# Shaping a nanobody against a bacterial protein

The target was a bacterial protein annotated as a large polyvalent protein-associated domain-containing protein, and the sequence used may be just one domain of it. The site was a mostly helical surface with an adjoining loop, and the binder was a 124-residue nanobody.

Target sequence: MGIEEILQRDSKYKYMLLGRMQSDCEYYLGFGNRNQSRLWAGNEEKQIEYMKQLYNSFDEDEKPQWLSMSQILDYARQMIPSAE

Starting nanobody: EVQLLESGGGLVQPGGSLRLSCAASGFSFNVLYSSWVRQAPGKGPEWVSGINDIFGFIYYARSVEGRFTISRDNSKNTLYLQMNSLRAEDTAVYYCAKGPSFLDLRRGGHAAHRGQGTLVTVSS

Folding the sequences together gives this model.
Amino acid sequence: MGIEEILQRDSKYKYMLLGRMQSDCEYYLGFGNRNQSRLWAGNEEKQIEYMKQLYNSFDEDEKPQWLSMSQILDYARQMIPSAE
Amino acid sequence: EVQLLESGGGLVQPGGSLRLSCAASGFSFNVLYSSWVRQAPGKGPEWVSGINDIFGFIYYARSVEGRFTISRDNSKNTLYLQMNSLRAEDTAVYYCAKGPSFLDLRRGGHAAHRGQGTLVTVSS
């Protein structure tokens, strides 16, 4: 499923997917030994790009309280060495 | 105040099963990640399994995948670890831990909470 299709899904689906992608990053950076096959999007760059677009698809009063853009950028720094 | 209490440990033969419980109090909101961590005698802590508390996404260490099952009962504010096909190398004190990330659990961050543990001994 591409990002265009994802962004047209209902809010419940988008929150769940963003939550899944964050959890996959936490596992990847923590105890998952940087295994990209466990990332929902399949690779580090796609994962971060999809999370940014999902996050930005919510109006400010609907942004999830459990994730910030700052945290997404932190994941990017840790997951994508060239992004530093 | 957050309090975690592990139970269900004991002595079991290889191939046996146990179910561990972790009763949590003081958690009613925004606890993001829960884990089971174990520490064998003379060794450092080893992460076993984790769950995202909001959405229920589950992760396992390779050493236990297929044998252990993490779950929770939100109505009882309780985390479980079902351990099947137990082996001698599973002998350890098992702790539940809660914190804002799996990374915090690895680094021992100040936001991580854990209980006193429950001993599992696998021996014939």
């Amino acid at each position: 499923m591409g990002i265009e299709e994802i962004l047209q899904r209902d809010s419940k689906y988008k929150y769940m997917l963003l939550g899944r992608m964050q959890s996959d990053c936490e596992y990847y950076l923590g105890f998952g030994n940087r295994n990209q096959s466990r990332l929902w999007a399949g690779n580090e760059e796609k994962q971060i790009e999809y999370m940014k677009q999902l996050y930005n698809s919510f109006d400010e009063d609907e942004k999830p309280q459990w994730l910030s853009m700052s945290q997404i950028l932190d994941y990017a720094r840790q997951m994508i060495p060239s992004a530093e | 105040e957050v309090q975690l209490l592990e139970s269900g440990g004991g002595l079991v033969q290889p191939g046996g099963s146990l179910r561990l419980s972790c009763a949590a109090s003081g958690f009613s909101f925004n606890v993001l990640y829960s884990s089971w961590v174990r520490q064998a005698p003379g060794k450092g802590p080893e992460w076993v399994s984790g769950i995202n508390d909001i959405f229920g996404f589950i992760y396992y260490a390779r050493s236990v995948e297929g044998r252990f099952t993490i779950s929770r009962d939100n109505s009882k504010n309780t985390l479980y670890l079902q351990m099947n096909s137990l082996r001698a190398e599973d002998t350890a004190v098992y702790y539940c831990a809660k914190g804002p990330s799996f990374l915090d659990l690895r680094r021992g961050g100040h936001a991580a909470h854990r209980g006193q543990g429950t001993l599992v001994t696998v021996s014939s």

All structures and binding outcomes here were computed rather than measured. Residues are numbered sequentially along each chain, not by an antibody scheme. In each round, a script edited the best design so far, called the parent sequence.

## CDR1 and CDR2 around target S23

Round 1 made Y33N+N52H. The binder's Y33, in CDR1, had rested against target S23 and E26, while N52, in CDR2, had hydrogen-bonded to that same serine. The variant was far inferior by the score. It had no reliable placement on the target, and either the lost ring or the altered hydrogen-bonding group could have been responsible.

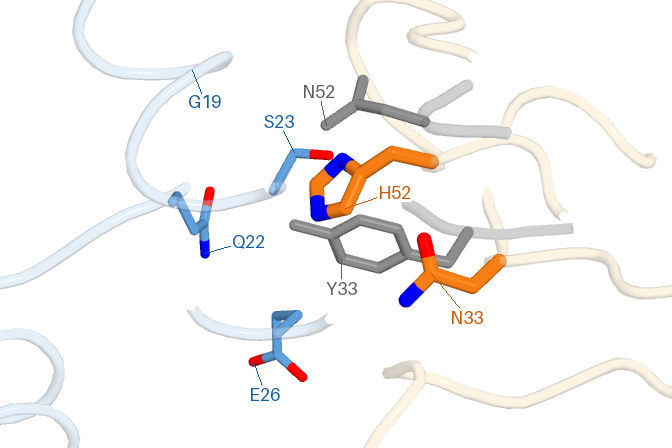
Y33N+N52H beside target G19, Q22, S23 and E26, with old side chains gray, new ones orange and target residues blue. The close-ups each come from a single predicted structure, whose polar contacts are dashed; the description keeps to bonds found in a majority of the models.

Round 2 tried Y59I in CDR2. The tyrosine had lain against target S23, D24 and Y27, hydrogen-bonding to both the side chain and backbone of D24. By the score, isoleucine was much inferior. The pose became uncertain, plausibly because isoleucine offers neither a flat ring nor a hydroxyl.

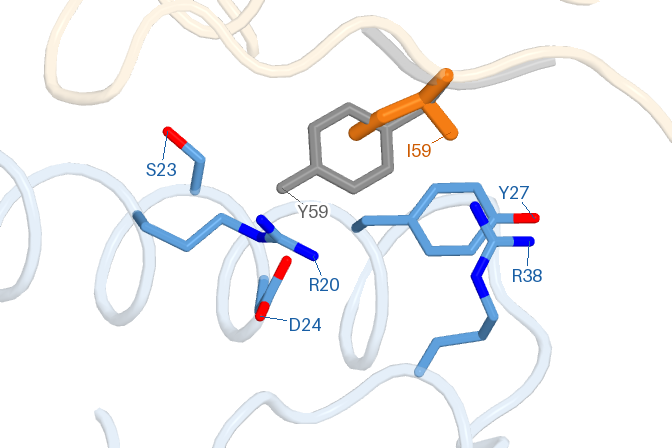
Y59I overlaid on the earlier pose, near target S23, D24 and Y27.

Round 3 combined N52R+F57Q, replacing the partner of target S23 and a CDR2 ring that covered target G19 and R20. This pair proved far inferior to the parent sequence. No dependable pose emerged. Arginine may have been too long, or glutamine too polar.

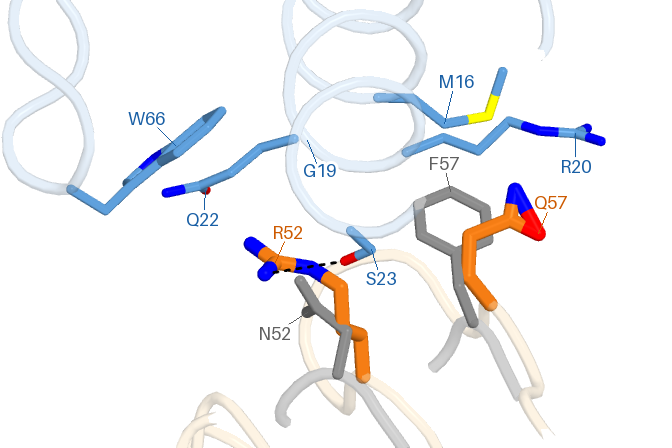
N52R+F57Q with target G19, R20 and S23.

## CDR3 beside target E26

In round 4, S101Y enlarged a CDR3 serine that only grazed target E26. The score placed it far below the parent sequence. The tyrosine did pack against E26, so the contacts did not explain the loss.

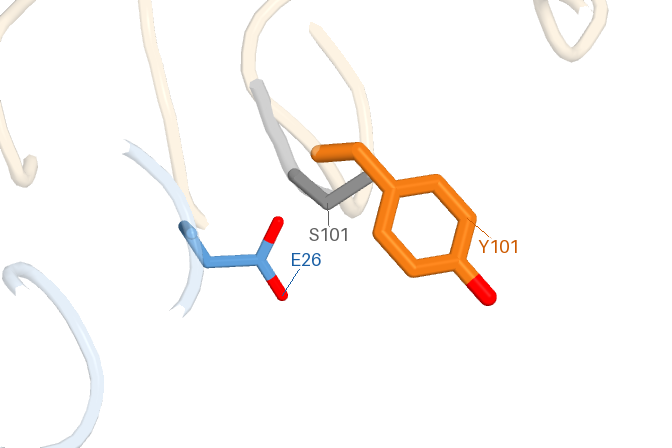
S101Y next to target E26.

## CDR2 and the helix around target G19

Round 5 made F57L alone, changing the ring over target G19 and R20. The result was greatly inferior by the score, with no trustworthy pose. Leucine is also hydrophobic, so shape probably mattered: glycine leaves an exposed stretch of helix backbone on which a ring can lie flat.

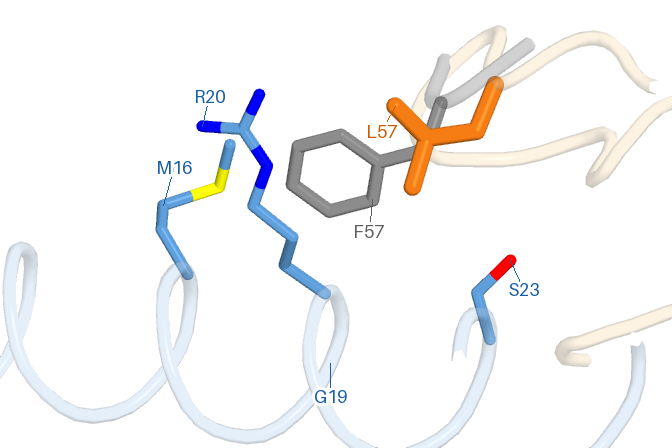
F57L with target M16, G19, R20 and S23.

Round 6 introduced N52L at the residue hydrogen-bonded to target S23. It was inferior by a wide margin, and its placement was unresolved. Leucine is close to asparagine in size but its side chain cannot hydrogen-bond, suggesting that the polar amide mattered.

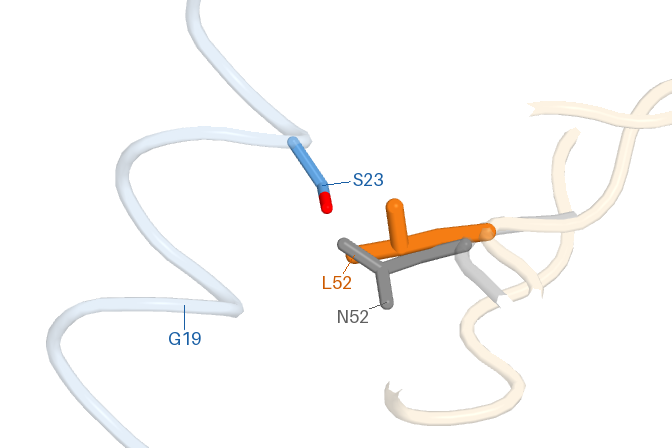
N52L near target G19 and S23.

Round 7 paired F57N+R106T. F57 had covered target G19 and R20, while R106, in CDR3, had hydrogen-bonded to the target's L29 backbone and leaned on its G30 and F31. The variant scored as far inferior and lacked a credible pose. Losing the ring may have been enough, although the arginine's share could not be separated.

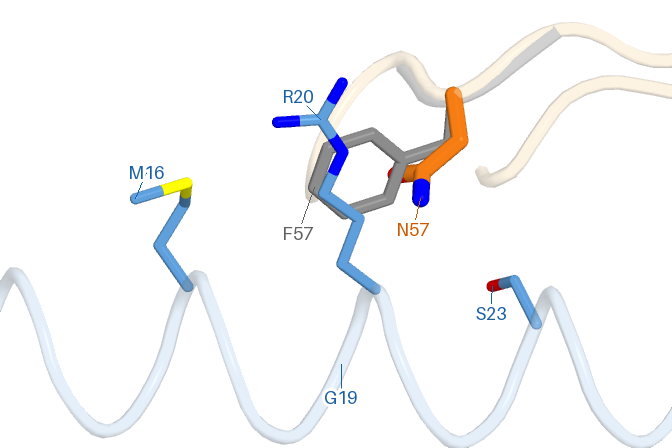
F57N with target M16, G19, R20 and S23.

Round 8 made I58T, at a CDR2 position with no lasting target contact. This design was superior by the score and became the parent sequence. Threonine made no steady contact either, leaving the gain unexplained. One possibility is that it kept isoleucine's branched, strand-favoring shape while better suiting an exposed position.

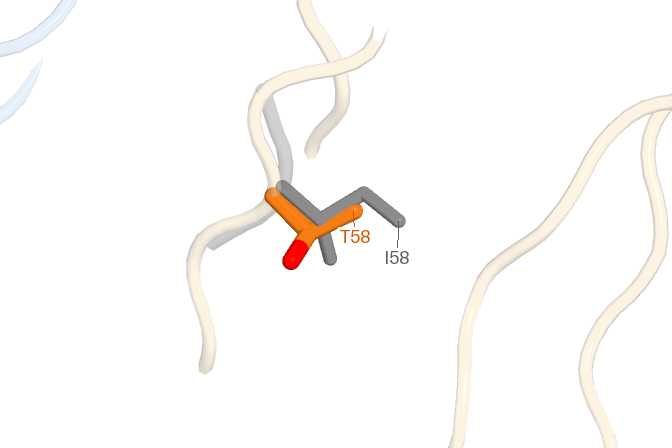
I58T, with no target residue close enough to be drawn.

## CDR2 and CDR3 across the site

Round 9 added F55T+R106L to the T58 design. F55, in CDR2, had nestled among target Y15, M16, G19 and W66. R106 had touched target G30 and F31, its hydrogen bond now going to the G30 backbone. The combination was markedly inferior by the score. It could not be placed with confidence, perhaps because both ends of the interface had lost a large side chain.

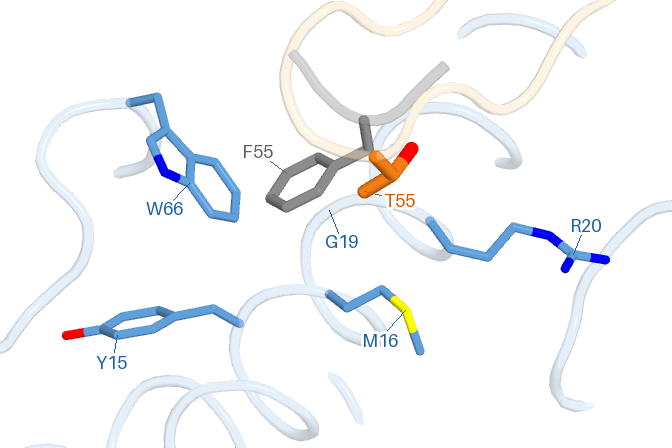
F55T among target Y15, M16, G19 and W66.

Round 10 brought F57G+S101A. In this parent sequence, F57 lay over target M16, G19 and R20, and S101 brushed target E26. The outcome was far inferior, with no settled pose. Removal of the ring was the likelier cause, given the result of F57L alone.

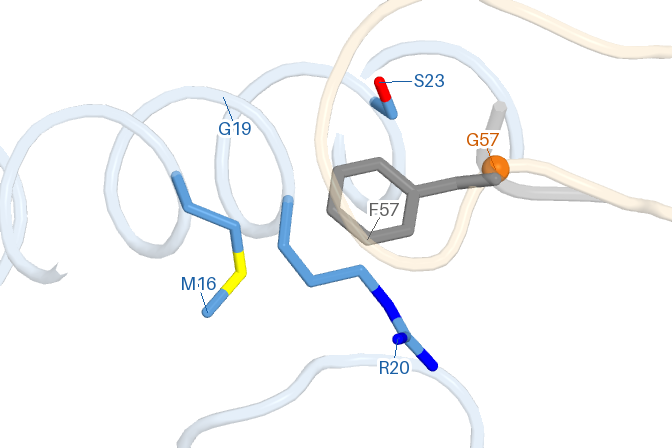
F57G overlaid on the earlier pose, near target M16, G19 and R20.

In round 11, N52G+R107N changed two hydrogen-bonding residues: N52 had bonded to target S23, and R107, in CDR3, to target Q78. By the score, the parent sequence remained far superior. The variant's pose was doubtful, and the loss of either bond could have contributed.

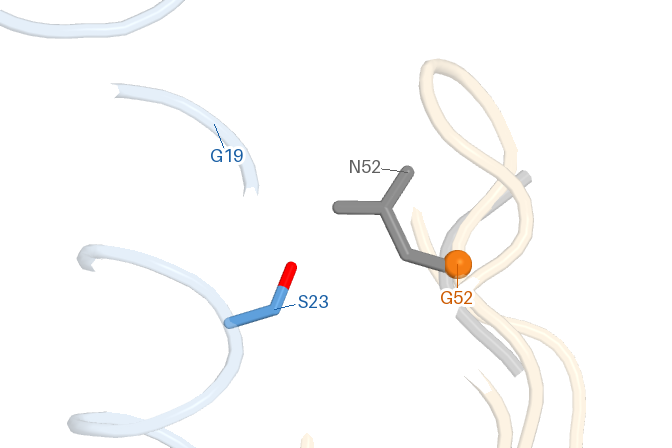
N52G overlaid on the earlier pose, near target G19 and S23.

Round 12 tested F55G, removing the ring that sat among target Y15, M16, G19 and W66. It came out much inferior by the score. Glycine only skimmed target M16. Elsewhere, the binder's L32 gained contact with target W66, and N52 packed against target S23 and bonded to the target's G19 backbone. Meanwhile F57 lost target G19, and F102 lost its backbone hydrogen bond to target E26. The new contacts apparently could not make up for a vacated hydrophobic patch.

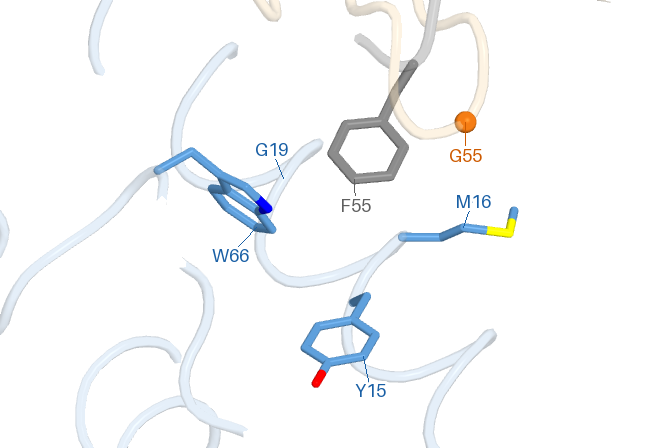
F55G among target Y15, M16, G19 and W66.

Round 13 put two lysines into CDR3 with S101K+F102K. S101 had scarcely reached target E26, whereas F102 had bonded to it through its own backbone and packed against target E26, Y27 and F31. The pair was far inferior by the score, and no convincing pose remained. Any attraction to the glutamate seemingly failed to offset the lost ring or the cost of adjacent positive charges.

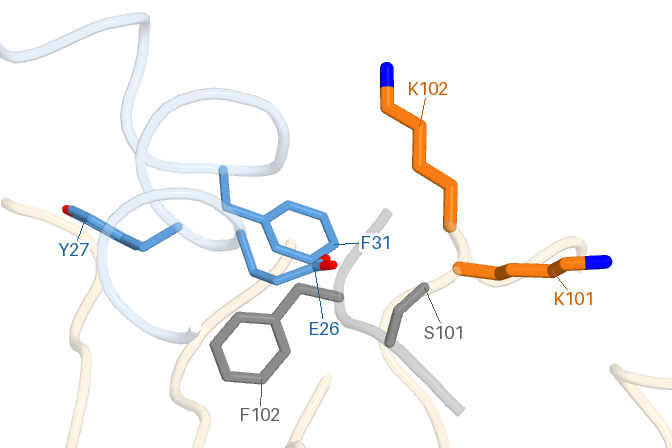
S101K+F102K overlaid on the earlier pose, near target E26, Y27 and F31.

Round 14 made F57D+Y59W. F57 had covered target M16, G19 and R20, while Y59 had contacted target S23, D24 and Y27 and hydrogen-bonded to D24. This variant ranked as greatly inferior, with its placement uncertain. Aspartate put a charge where a ring had been, and tryptophan lacks tyrosine's hydroxyl, so either could have hurt.

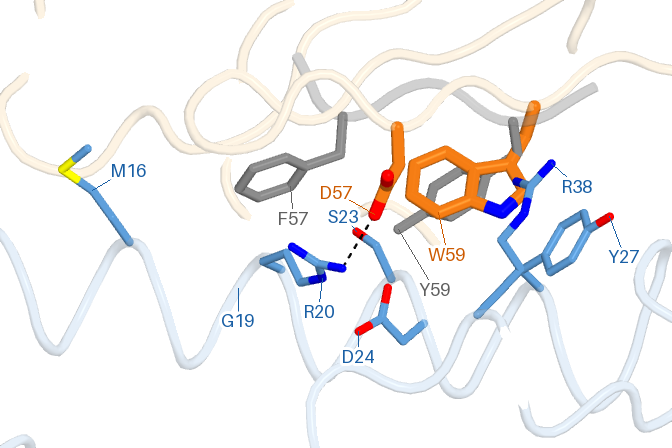
F57D+Y59W with target G19, R20, S23, D24 and Y27.

## CDR1 and the middle of the site

Round 15 applied L32Y+Y33F to CDR1. In the parent sequence, L32 had no persistent contact, while Y33 touched target S23 and E26 and hydrogen-bonded to S23. The score rated the pair superior, and both edits were carried forward. Y32 packed against target W66, and F33 lay against target Q22, S23 and E26 without the hydrogen bond. Broader aromatic packing may explain the gain, but neither edit was tested alone.

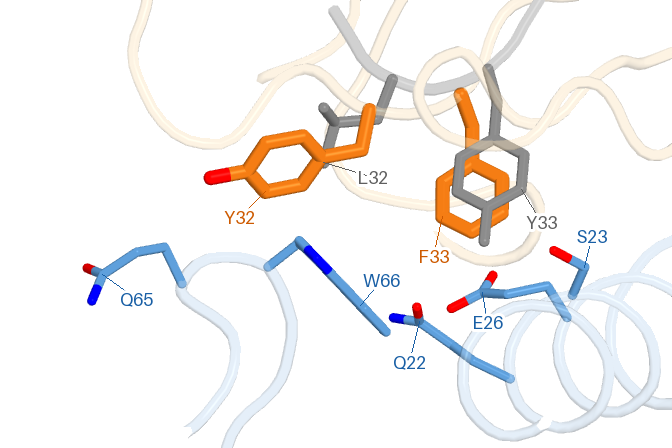
L32Y+Y33F with target Q22, S23, E26, Q65 and W66.

Round 16 tried F33L+Y59I, replacing the ring on target Q22, S23 and E26 and the tyrosine that engaged target S23, D24 and Y27. The variant was far inferior by the score and had no reliable pose. Y59I had already been costly alone, so this said little about leucine at position 33.

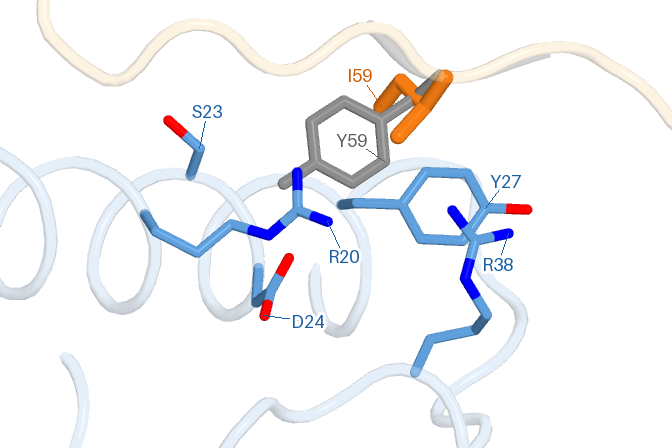
Y59I overlaid on the earlier pose, near target S23, D24 and Y27.

## The whole interface

The best design carried L32Y+Y33F+I58T. It was far superior to the starting nanobody by the score, and its interface was predicted with confidence.

Final nanobody: EVQLLESGGGLVQPGGSLRLSCAASGFSFNVYFSSWVRQAPGKGPEWVSGINDIFGFTYYARSVEGRFTISRDNSKNTLYLQMNSLRAEDTAVYYCAKGPSFLDLRRGGHAAHRGQGTLVTVSS

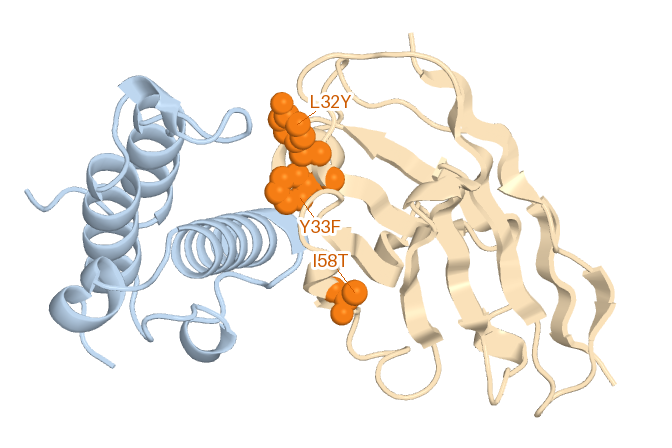
The final complex, with the target pale blue, the binder pale orange and side chains that differ from the start as orange spheres.

The predictions favored a binder that laid aromatic rings along the target's helical surface, with CDR2 at the core. Single edits supported phenylalanine at 55 for the patch around target Y15 and W66, phenylalanine at 57 over target G19 and R20, tyrosine at 59 to bond with target D24, and a compact amide at 52 for target S23.

Around that core, they favored Y32 and F33 as a pair, and threonine at 58. In the final model, the binder's framework W47 covered target Y27 and F31, the backbones of F102 and L103 bonded to target E26, and R106 and R107 reached the target's L29 backbone and Q78, respectively. None of these five binder residues was edited alone, so their individual importance remained open.

For predicted binding, the changes to avoid were trading the CDR2 rings for smaller side chains, even hydrophobic ones, replacing N52, and putting a bulky tyrosine at binder position 101.